Designing an antibody Fv against the toxin RelE

The starting design is an antibody Fv that sits across the N-terminal stretch of its target, the addiction module toxin RelE from Actinomycetaceae, and reaches onto a nearby helix.

Target: MWIFQFHETGCKAVFKKFAPQQALLEDAITHALNAQLETDFVKTKLASRRTFEGLKVYECRVNTGKLPALRVAFTVRDRTVTVVYLSNHIQKSDFTHEIEAFLK

Starting design: VH: EVKLVESGGGLVKPGGSLKLSCAASGFTFSSLAMSWVRQTPEKRLEWVVSIDSGGRADYLDSVKGRFTVSRDNARNILYLQMTSLRSEDTAMYFCARNMRLPGSGNFSMDVWGAGTSVTVSS VL: DVLMTQTPLSLPVSLGDQASISCRSSQTLLSPGISLKVDWFLQKPGQSPKLLIYKTSIRFSGVPDRFSGSGSGTDFTLKISRVEAEDLGVYYCFQILNPLFTFGGGTKLEIK

Predicted structure:
Amino acid sequence: MWIFQFHETGCKAVFKKFAPQQALLEDAITHALNAQLETDFVKTKLASRRTFEGLKVYECRVNTGKLPALRVAFTVRDRTVTVVYLSNHIQKSDFTHEIEAFLK
Amino acid sequence: EVKLVESGGGLVKPGGSLKLSCAASGFTFSSLAMSWVRQTPEKRLEWVVSIDSGGRADYLDSVKGRFTVSRDNARNILYLQMTSLRSEDTAMYFCARNMRLPGSGNFSMDVWGAGTSVTVSS
Amino acid sequence: DVLMTQTPLSLPVSLGDQASISCRSSQTLLSPGISLKVDWFLQKPGQSPKLLIYKTSIRFSGVPDRFSGSGSGTDFTLKISRVEAEDLGVYYCFQILNPLFTFGGGTKLEIK
Repeated sequence: MWIFQFHETGCKAVFKKFAPQQALLEDAITHALNAQLETDFVKTKLASRRTFEGLKVYECRVNTGKLPALRVAFTVRDRTVTVVYLSNHIQKSDFTHEIEAFLK
Repeated sequence: EVKLVESGGGLVKPGGSLKLSCAASGFTFSSLAMSWVRQTPEKRLEWVVSIDSGGRADYLDSVKGRFTVSRDNARNILYLQMTSLRSEDTAMYFCARNMRLPGSGNFSMDVWGAGTSVTVSS
Repeated sequence: DVLMTQTPLSLPVSLGDQASISCRSSQTLLSPGISLKVDWFLQKPGQSPKLLIYKTSIRFSGVPDRFSGSGSGTDFTLKISRVEAEDLGVYYCFQILNPLFTFGGGTKLEIK
């Protein structure tokens, strides 16, 4: 079974901004990431050349229905997916700058 | 109505084998992960094994190599093949459904069967 | 090796009392910034366990609001604000850390 976890620091700003809907956001993110598991992340793009705790950092866009879309940066180790960073800035260039600063 | 019914328990000598079954109904069995959990005579609960919808399994270390979980998604049946049974395997064996509940993102065992009893004794 | 230690092992109460059950992990999270989460189960006499609380504090569907869960780090608590007869049984905490899925030893809630 796959385990999903959210990093407190990297997810804090988005969860605080959308506080009443945090549970919905977590469900949407988990659902989207679970769909990526079927490919073993082979086609999932890297968020950065930088690593997080020695792991490659992947990224994807998550549509949340009635809530604003997000970009999600995450790592995979064993059967655990860790969401290390969230942004409501969905343009790739904005997200790349944010994640590069976070990983620094 | 979501329902899980275990069967196949019994009395067996050490070193023996049993195959447990869990018949599932009332949900899309093929899309969900499933677990076996056992309860010892001392009332301790132990997770034994989980199997995802694709057939990937994770085992408790003490049963690894002796127990094999499988699923028949066409018949909605979860199995546990137990071999090389030991006295410490004596327990009530429950099957449980693993569901991603709202706000969690992770699986919880939200529905359990009534269990089937396994006794390993000389 | 992760141990989930529950205290007390037995909790005698009168109906209407508040009850508090503790669950403590022997191990913190492997990664800083990740919090452990626990599920709580009740096993009534002669029944299989039933889910009460998941993700430390979220009540499962149909669970009365007199049940509440809290905690962080390695320490977790289940509270019952006013014990009713239907609440009697054994309470178990449960955690998942891949590959370790472990139950606490149980707390028996019983009448004085």

Numbering runs sequentially along each chain. Binder residues carry a VH or VL label, and unlabelled residues belong to the target. All structures and binding outcomes here are computed predictions, with nothing measured at the bench.

VH Ala33, Asn98 and Phe107 gather around Met1 with VL Phe101, while VH Asp52 and Asp58 form salt bridges with Arg79. CDR-H3 touches the strand at Ile3 and Phe4 and the helix at Asp27 and Thr30. CDR-L1 runs alongside Gln5, His7 and Glu8, and VL Lys55 pairs with Glu26.

The first design combines VH p.Gly105Thr and p.Phe107Tyr, and its predicted binding is weaker than the start's. VH Tyr107 packs on Met1 as the phenylalanine did. VH Thr105 reaches Phe6 and Glu26, which the glycine did not, but VH Gly103 loses its backbone hydrogen bond to Asp27 and VH Asn106 stops packing on Phe4. A side chain here may displace the loop.

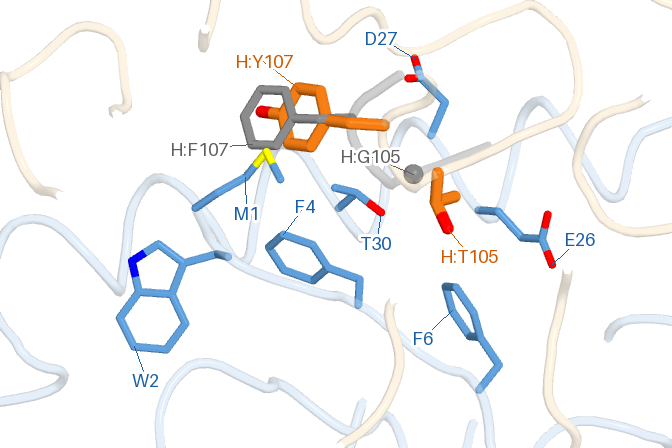
VH p.Gly105Thr and p.Phe107Tyr near Met1, Phe6 and Glu26, with old side chains gray, new ones orange and target residues blue. Dashes in these pictures mark polar contacts in a single prediction; only those that persist from model to model count as bonds in the text.

Applying VH p.Arg100Glu with VL p.Ser31Thr, p.Gly33Pro and p.Ser35Trp also gives a poorer predicted binder. VL Trp35 packs on Phe6, Glu8 and Phe15 and bonds to the Phe6 backbone, and VL Pro33 keeps the backbone bond to Glu8. However, the pose shifts, VH Glu100 gives up the arginine's contacts with Thr30 and Asn34, and VL Thr31 only grazes Glu53. The VH Asp58 salt bridge goes too.

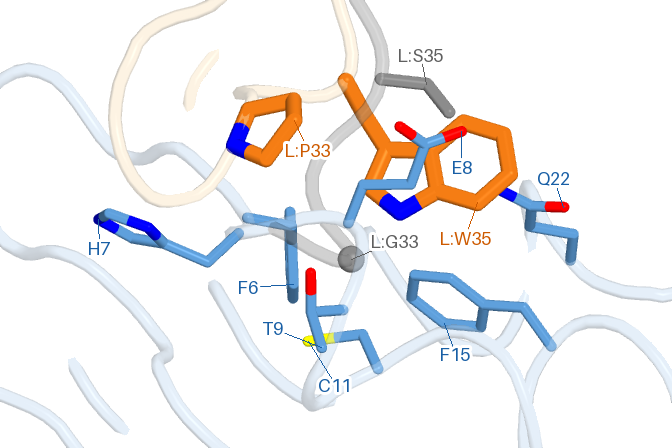
VL p.Ser35Trp and p.Gly33Pro near Phe6, Glu8 and Phe15, with the old binder overlaid on the new pose.

With VH p.Arg100Tyr and p.Gly105Glu, the modelled interface deteriorates sharply. No reliable placement emerges, so contacts cannot explain the result. One possibility is that glutamate, replacing a glycine that skimmed Asp27, brings bulk and negative charge too near the acidic helix.

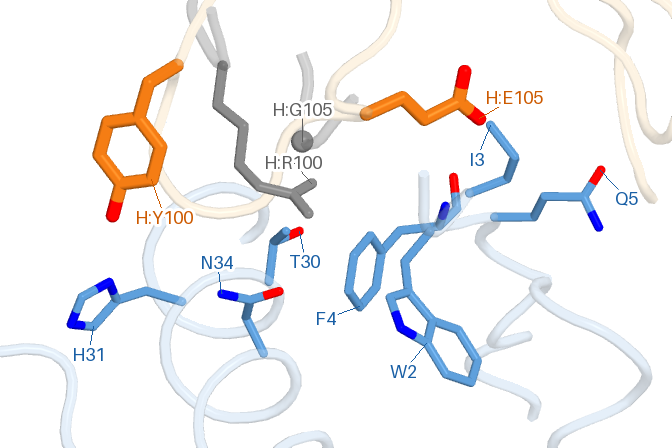
VH p.Arg100Tyr and p.Gly105Glu overlaid on the earlier pose, near Phe4, Thr30 and Asn34.

The set VH p.Ala33Met, p.Asp52Trp, p.Arg56His and p.Arg100His is predicted to impair binding severely. Again the pose is too uncertain to read. The edits remove side chains that formed salt bridges with Arg79 and Asp40 and add bulk near Met1, and either could matter.

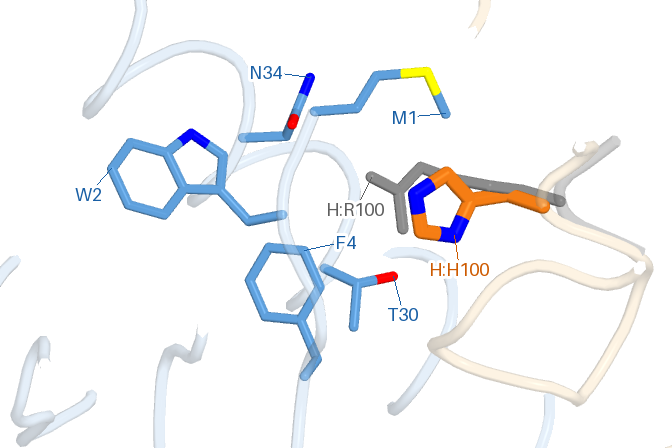
VH p.Arg100His with Trp2, Phe4, Thr30 and Asn34.

Together, VL p.Ser35Ile and p.Pro99Phe are predicted to improve binding. VL Ile35 trades the serine's hydrogen bond to Glu8 for packing on Phe6, Glu8 and Phe15, plus a backbone bond to Phe6. VL Phe99 covers Met1, Ile3 and Arg79, where proline had no lasting contact. Both plausibly bury hydrophobic surface, and VH Asp52 now bonds to the Met1 backbone. This becomes the best design so far.

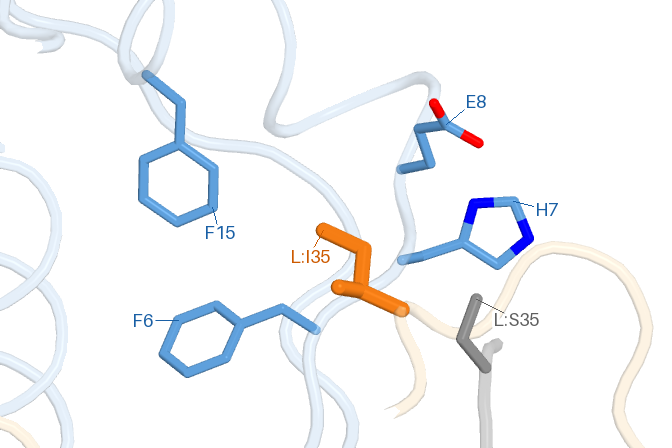
VL p.Ser35Ile beside Phe6, His7, Glu8 and Phe15.

On that background, VL p.Ile34Phe and p.Ile35Met make predicted binding much weaker. VL Phe34 adds Phe6 and Thr82 to the isoleucine's contacts with Gln5 and His7, but VL Met35 retains only Glu8, losing the aromatic packing and the backbone bond. The larger ring may pull its neighbour out of position.

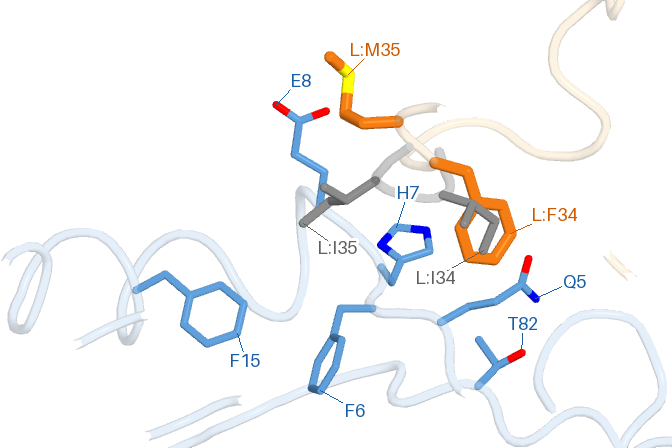
VL p.Ile34Phe and p.Ile35Met among Gln5, Phe6, His7, Phe15 and Thr82.

Pairing VH p.Arg100Lys with VL p.Asn98Gly yields a better predicted binder, and both edits are carried forward. The contacts offer little explanation. VH Arg100 had been bonding to the Trp2 backbone and packing on Phe4, whereas lysine holds no stable contact. VL Gly98 loses the asparagine's hydrogen bond to Gln5, though its flexibility might help CDR-L3 settle against the strand.

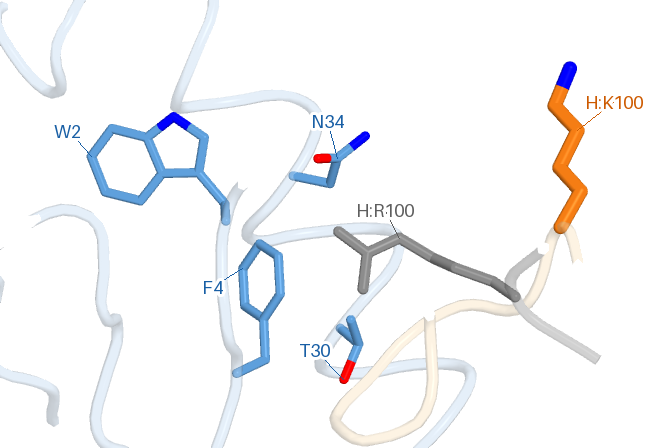
VH p.Arg100Lys with Trp2, Phe4, Thr30 and Asn34.

Next come VH p.Met99Gln and p.Gly103Lys with VL p.Pro32Lys and p.Lys55Arg, and the modelled interface improves. VH Lys103 packs on Ala23 and Leu24, and its backbone bonds to Asp27 where the glycine's had bonded to Thr30. VL Arg55 packs on Ala23 and pairs with Glu26, where the lysine had most recently paired with Asp27. Long basic side chains seem suited to this partly greasy, partly acidic helix. VH Gly105 and Asn106 also gain bonds, to Asp27 and the Phe4 backbone respectively. VH Gln99 stays off the target, and VL Lys32 gives up a backbone bond to His7. All these edits join the best design so far.

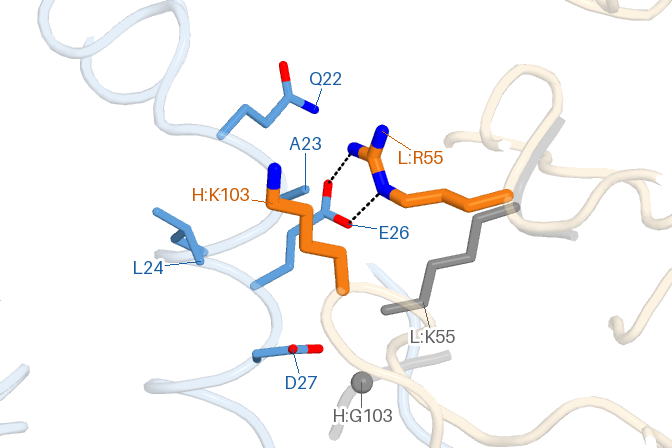
VH p.Gly103Lys and VL p.Lys55Arg near Ala23, Leu24, Glu26 and Asp27, with the old binder overlaid on the new pose.

Introducing VH p.Leu101Val and VL p.Ile35Asn is predicted to impair binding. The VH leucine only brushed Asp27, so little visibly changes there. VL Asn35 keeps the backbone bond to Phe6 but no longer packs on His7 or Phe15, suggesting that a polar side chain serves this aromatic patch less well.

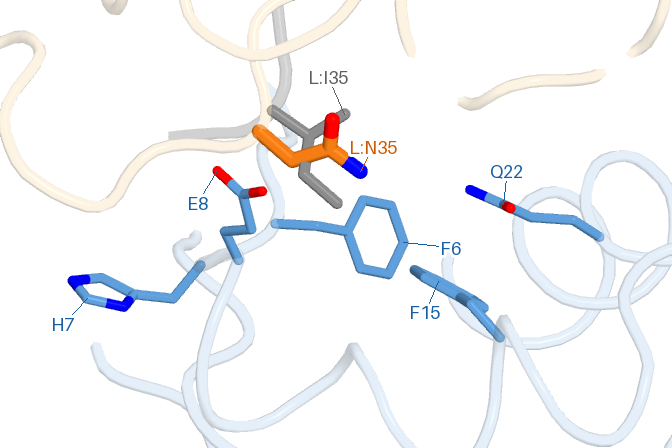
VL p.Ile35Asn beside Phe6, His7, Glu8 and Phe15.

Predicted binding is also weaker with VH p.Arg56Tyr and VL p.Arg55Lys, p.Phe99Pro and p.Leu100Arg. VH Tyr56 still packs on Arg79 and removes a pairing of like charges, while VL position 100 stays out of contact. VL Pro99 uncovers Met1, Ile3 and Arg79, and VL Lys55 leaves Ala23. That lost packing may contribute, as may the broken VH Asp58 salt bridge.

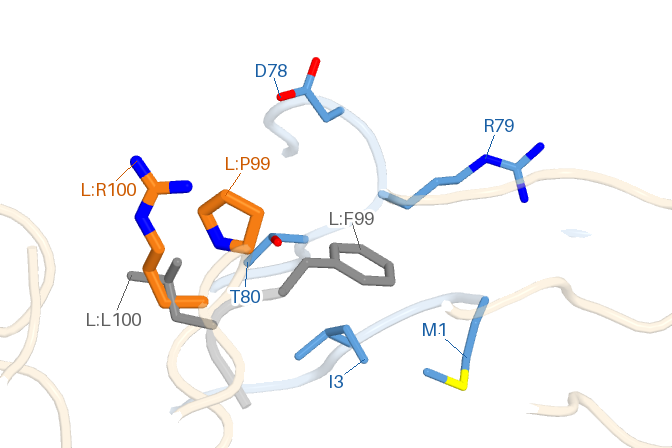
VL p.Phe99Pro and p.Leu100Arg near Met1, Ile3, Arg79 and Thr80.

VH p.Asp52Phe combined with VL p.Arg55Lys produces a far poorer predicted binder. The ring packs on Met1 but cannot reproduce the aspartate's hydrogen bond to its backbone. VL Lys55 keeps the Glu26 salt bridge without touching Ala23, and VH Lys103 and Gly105 both release Asp27. The binder appears to loosen at the terminus and the helix together.

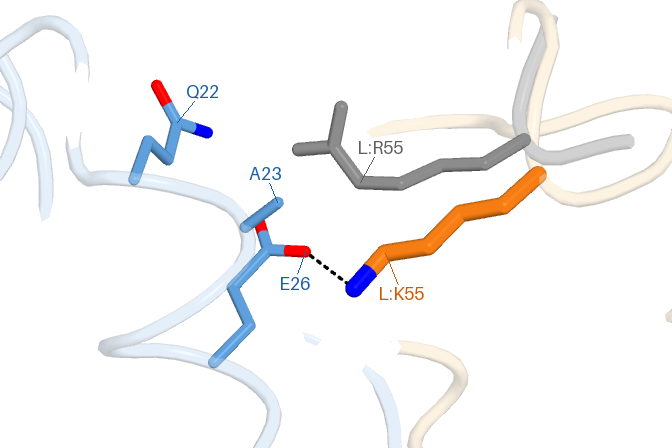
VL p.Arg55Lys beside Gln22, Ala23 and Glu26.

When VH p.Lys103Gly joins VL p.Lys37Thr, p.Gly98Asn and p.Leu100Lys, the modelled interface deteriorates. VH Gly103 preserves the backbone bond to Asp27 but has no side chain to lay on Ala23 and Leu24, a plausible cost. VL Asn98 adds a hydrogen bond to Gln5, while VL positions 37 and 100 have little or no contact either way.

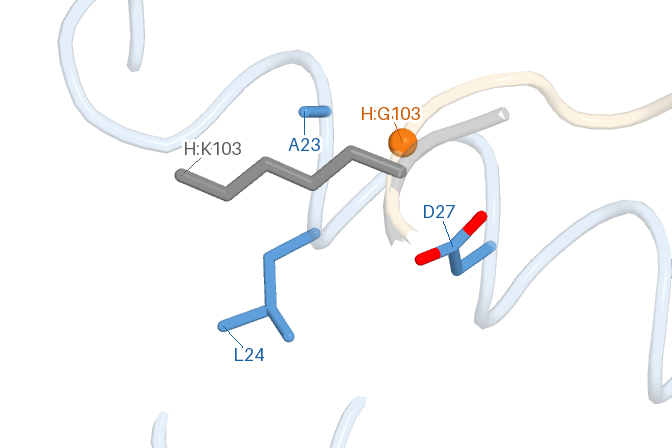
VH p.Lys103Gly beside Ala23, Leu24 and Asp27.

Another design brings VH p.Gly105Leu and VL p.Ile34Tyr, p.Arg55His and p.Leu97Gly, for much weaker predicted binding. VH Leu105 gains packing on Phe4 and Phe6, and VL Tyr34 reaches Thr82 and Glu53, while VL position 97 stays marginal. Meanwhile the VH backbone bonds to Asp27 vanish, and the shorter, mostly neutral VL His55 forms no salt bridge with Glu26. The new contacts seem a poor trade for the hold on the helix.

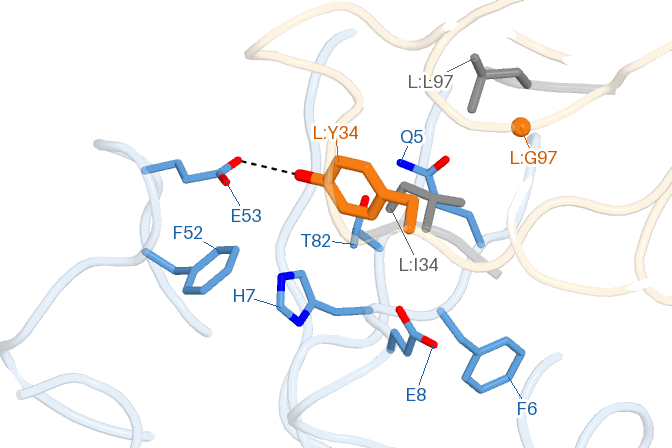
VL p.Ile34Tyr and p.Leu97Gly near Gln5, His7, Glu53 and Thr82.

The combination of VH p.Asp52Phe and VL p.Lys32Arg, p.Gly33Arg and p.Phe101Leu is predicted to impair binding greatly. VL Arg33 keeps the backbone bond to Glu8 and adds packing on His7, while VL Arg32 finds no partner. The likelier trouble lies around Met1: VH Phe52 again lacks the hydrogen bond, VL Leu101 misses Met1 and Ile3, and VL Phe99 slips off Met1 too.

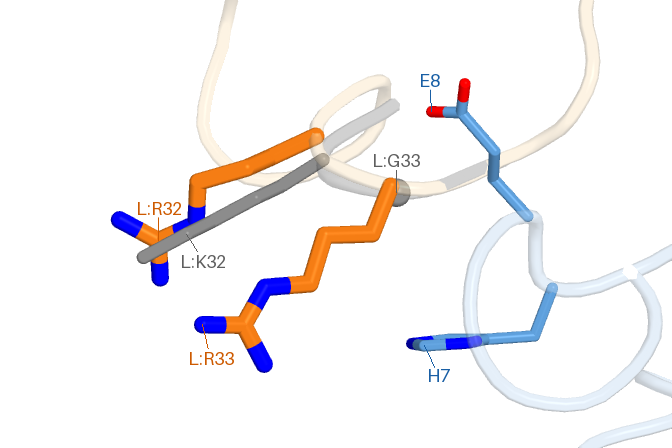
VL p.Gly33Arg and p.Lys32Arg beside His7 and Glu8.

With VH p.Arg56Ile and VL p.Gly98Asn, the Fv is a poorer predicted binder. The local changes look benign, since VH Ile56 packs on Arg79 without the arginine's like charge and VL Asn98 adds a bond to Gln5. VH Asn106 does lose its packing on Ile3, but the contacts give no clear cause.

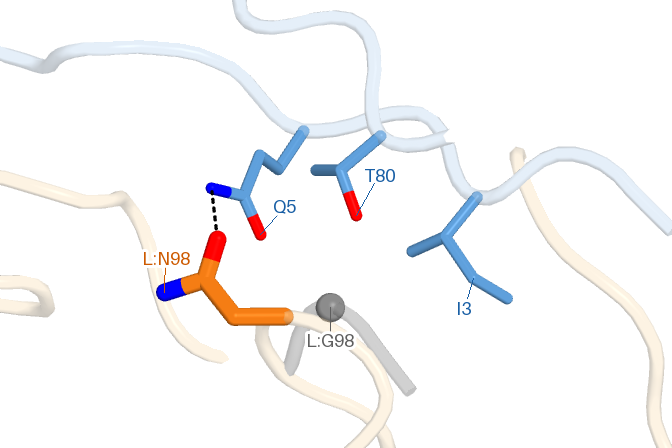
VL p.Gly98Asn near Ile3, Gln5 and Thr80.

The swaps VH p.Arg56Lys and VL p.Lys32Arg leave predicted binding essentially unchanged. VH Lys56 sits against Arg79 as the arginine did, with the same charge. VL Arg32 gains a salt bridge to Glu53, perhaps too peripheral to count for much. Neither edit is kept.

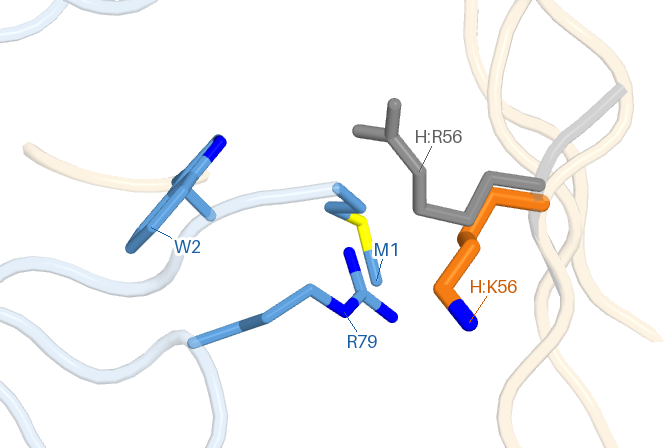
VH p.Arg56Lys with Met1, Trp2 and Arg79.

Under VH p.Asn98His and p.Ser104Lys, the modelled interface deteriorates. The old residues only brushed Met1 and Asp27 respectively, and the new ones make no stable contact. The effect may be indirect, because VH Lys103 lets go of Ala23, Leu24 and Asp27, although VL Arg55 gains a salt bridge to Asp27.

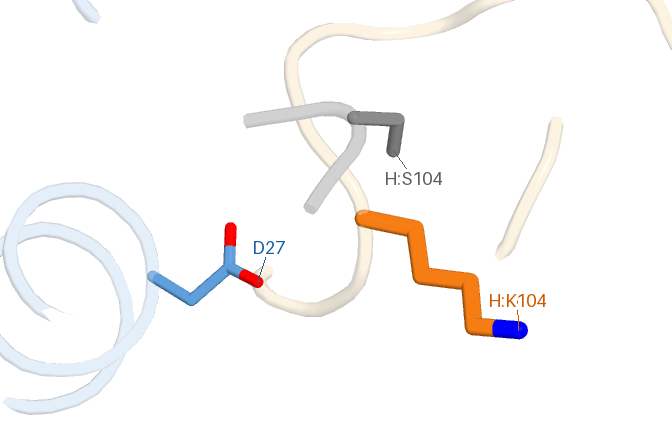
VH p.Ser104Lys beside Asp27.

Combining VH p.Asn98Asp with VL p.Ile35Gly makes predicted binding far weaker. VH Asp98 packs on Met1, which asparagine only skimmed. VL Gly35 keeps the backbone bond to Phe6 but loses the packing on Phe6, His7, Glu8 and Phe15, and VH Gly105 releases Asp27. Backbone pairing alone seems insufficient here.

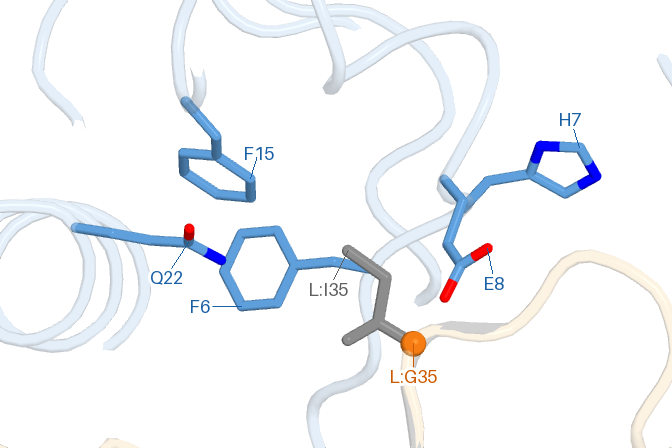
VL p.Ile35Gly beside Phe6, His7, Glu8 and Phe15.

The best design overall carries VH p.Met99Gln, p.Arg100Lys and p.Gly103Lys with VL p.Pro32Lys, p.Ser35Ile, p.Lys55Arg, p.Asn98Gly and p.Pro99Phe. Its interface is modelled with confidence, and its predicted binding is far stronger than the start's.

Final design: VH: EVKLVESGGGLVKPGGSLKLSCAASGFTFSSLAMSWVRQTPEKRLEWVVSIDSGGRADYLDSVKGRFTVSRDNARNILYLQMTSLRSEDTAMYFCARNQKLPKSGNFSMDVWGAGTSVTVSS VL: DVLMTQTPLSLPVSLGDQASISCRSSQTLLSKGIILKVDWFLQKPGQSPKLLIYRTSIRFSGVPDRFSGSGSGTDFTLKISRVEAEDLGVYYCFQILGFLFTFGGGTKLEIK

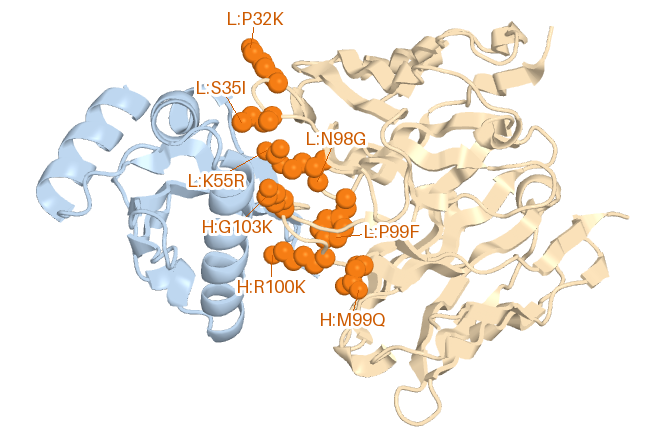
The whole final complex, with the target pale blue, the binder pale orange and side chains that differ from the start as orange spheres.

Every design changed several residues at once, so preferences at individual positions are inferences. Along the N-terminal stretch, the predictions favor backbone hydrogen bonds supported by hydrophobic packing: VL Gly33 bonds to Glu8, VL Ile35 to Phe6, VL Gly98 to Gln5 and VH Asn106 to Phe4. Isoleucine suits VL 34 against Gln5 and His7, and VL 35 against Phe6 and Phe15. Around Met1 and Ile3, the favored arrangement has aromatic rings at VL 99 and 101, with VH Asp52 bonding to the Met1 backbone. Nearby, VH Asp58 pairs with Arg79, and VH 56 does best as arginine or lysine despite the like charge.

On the helix, the predictions favor long basic side chains that also pack, with VH Lys103 over Ala23 and Leu24 and VL Arg55 reaching Ala23 and Glu26. Glycine at VH 105 appears to let the loop's backbone approach Asp27. They disfavor aromatics at VH 52 or VL 34, any tested side chain at VH 105, small or polar residues at VL 35, and extra contacts that come at the cost of the hold on Met1 or the helix.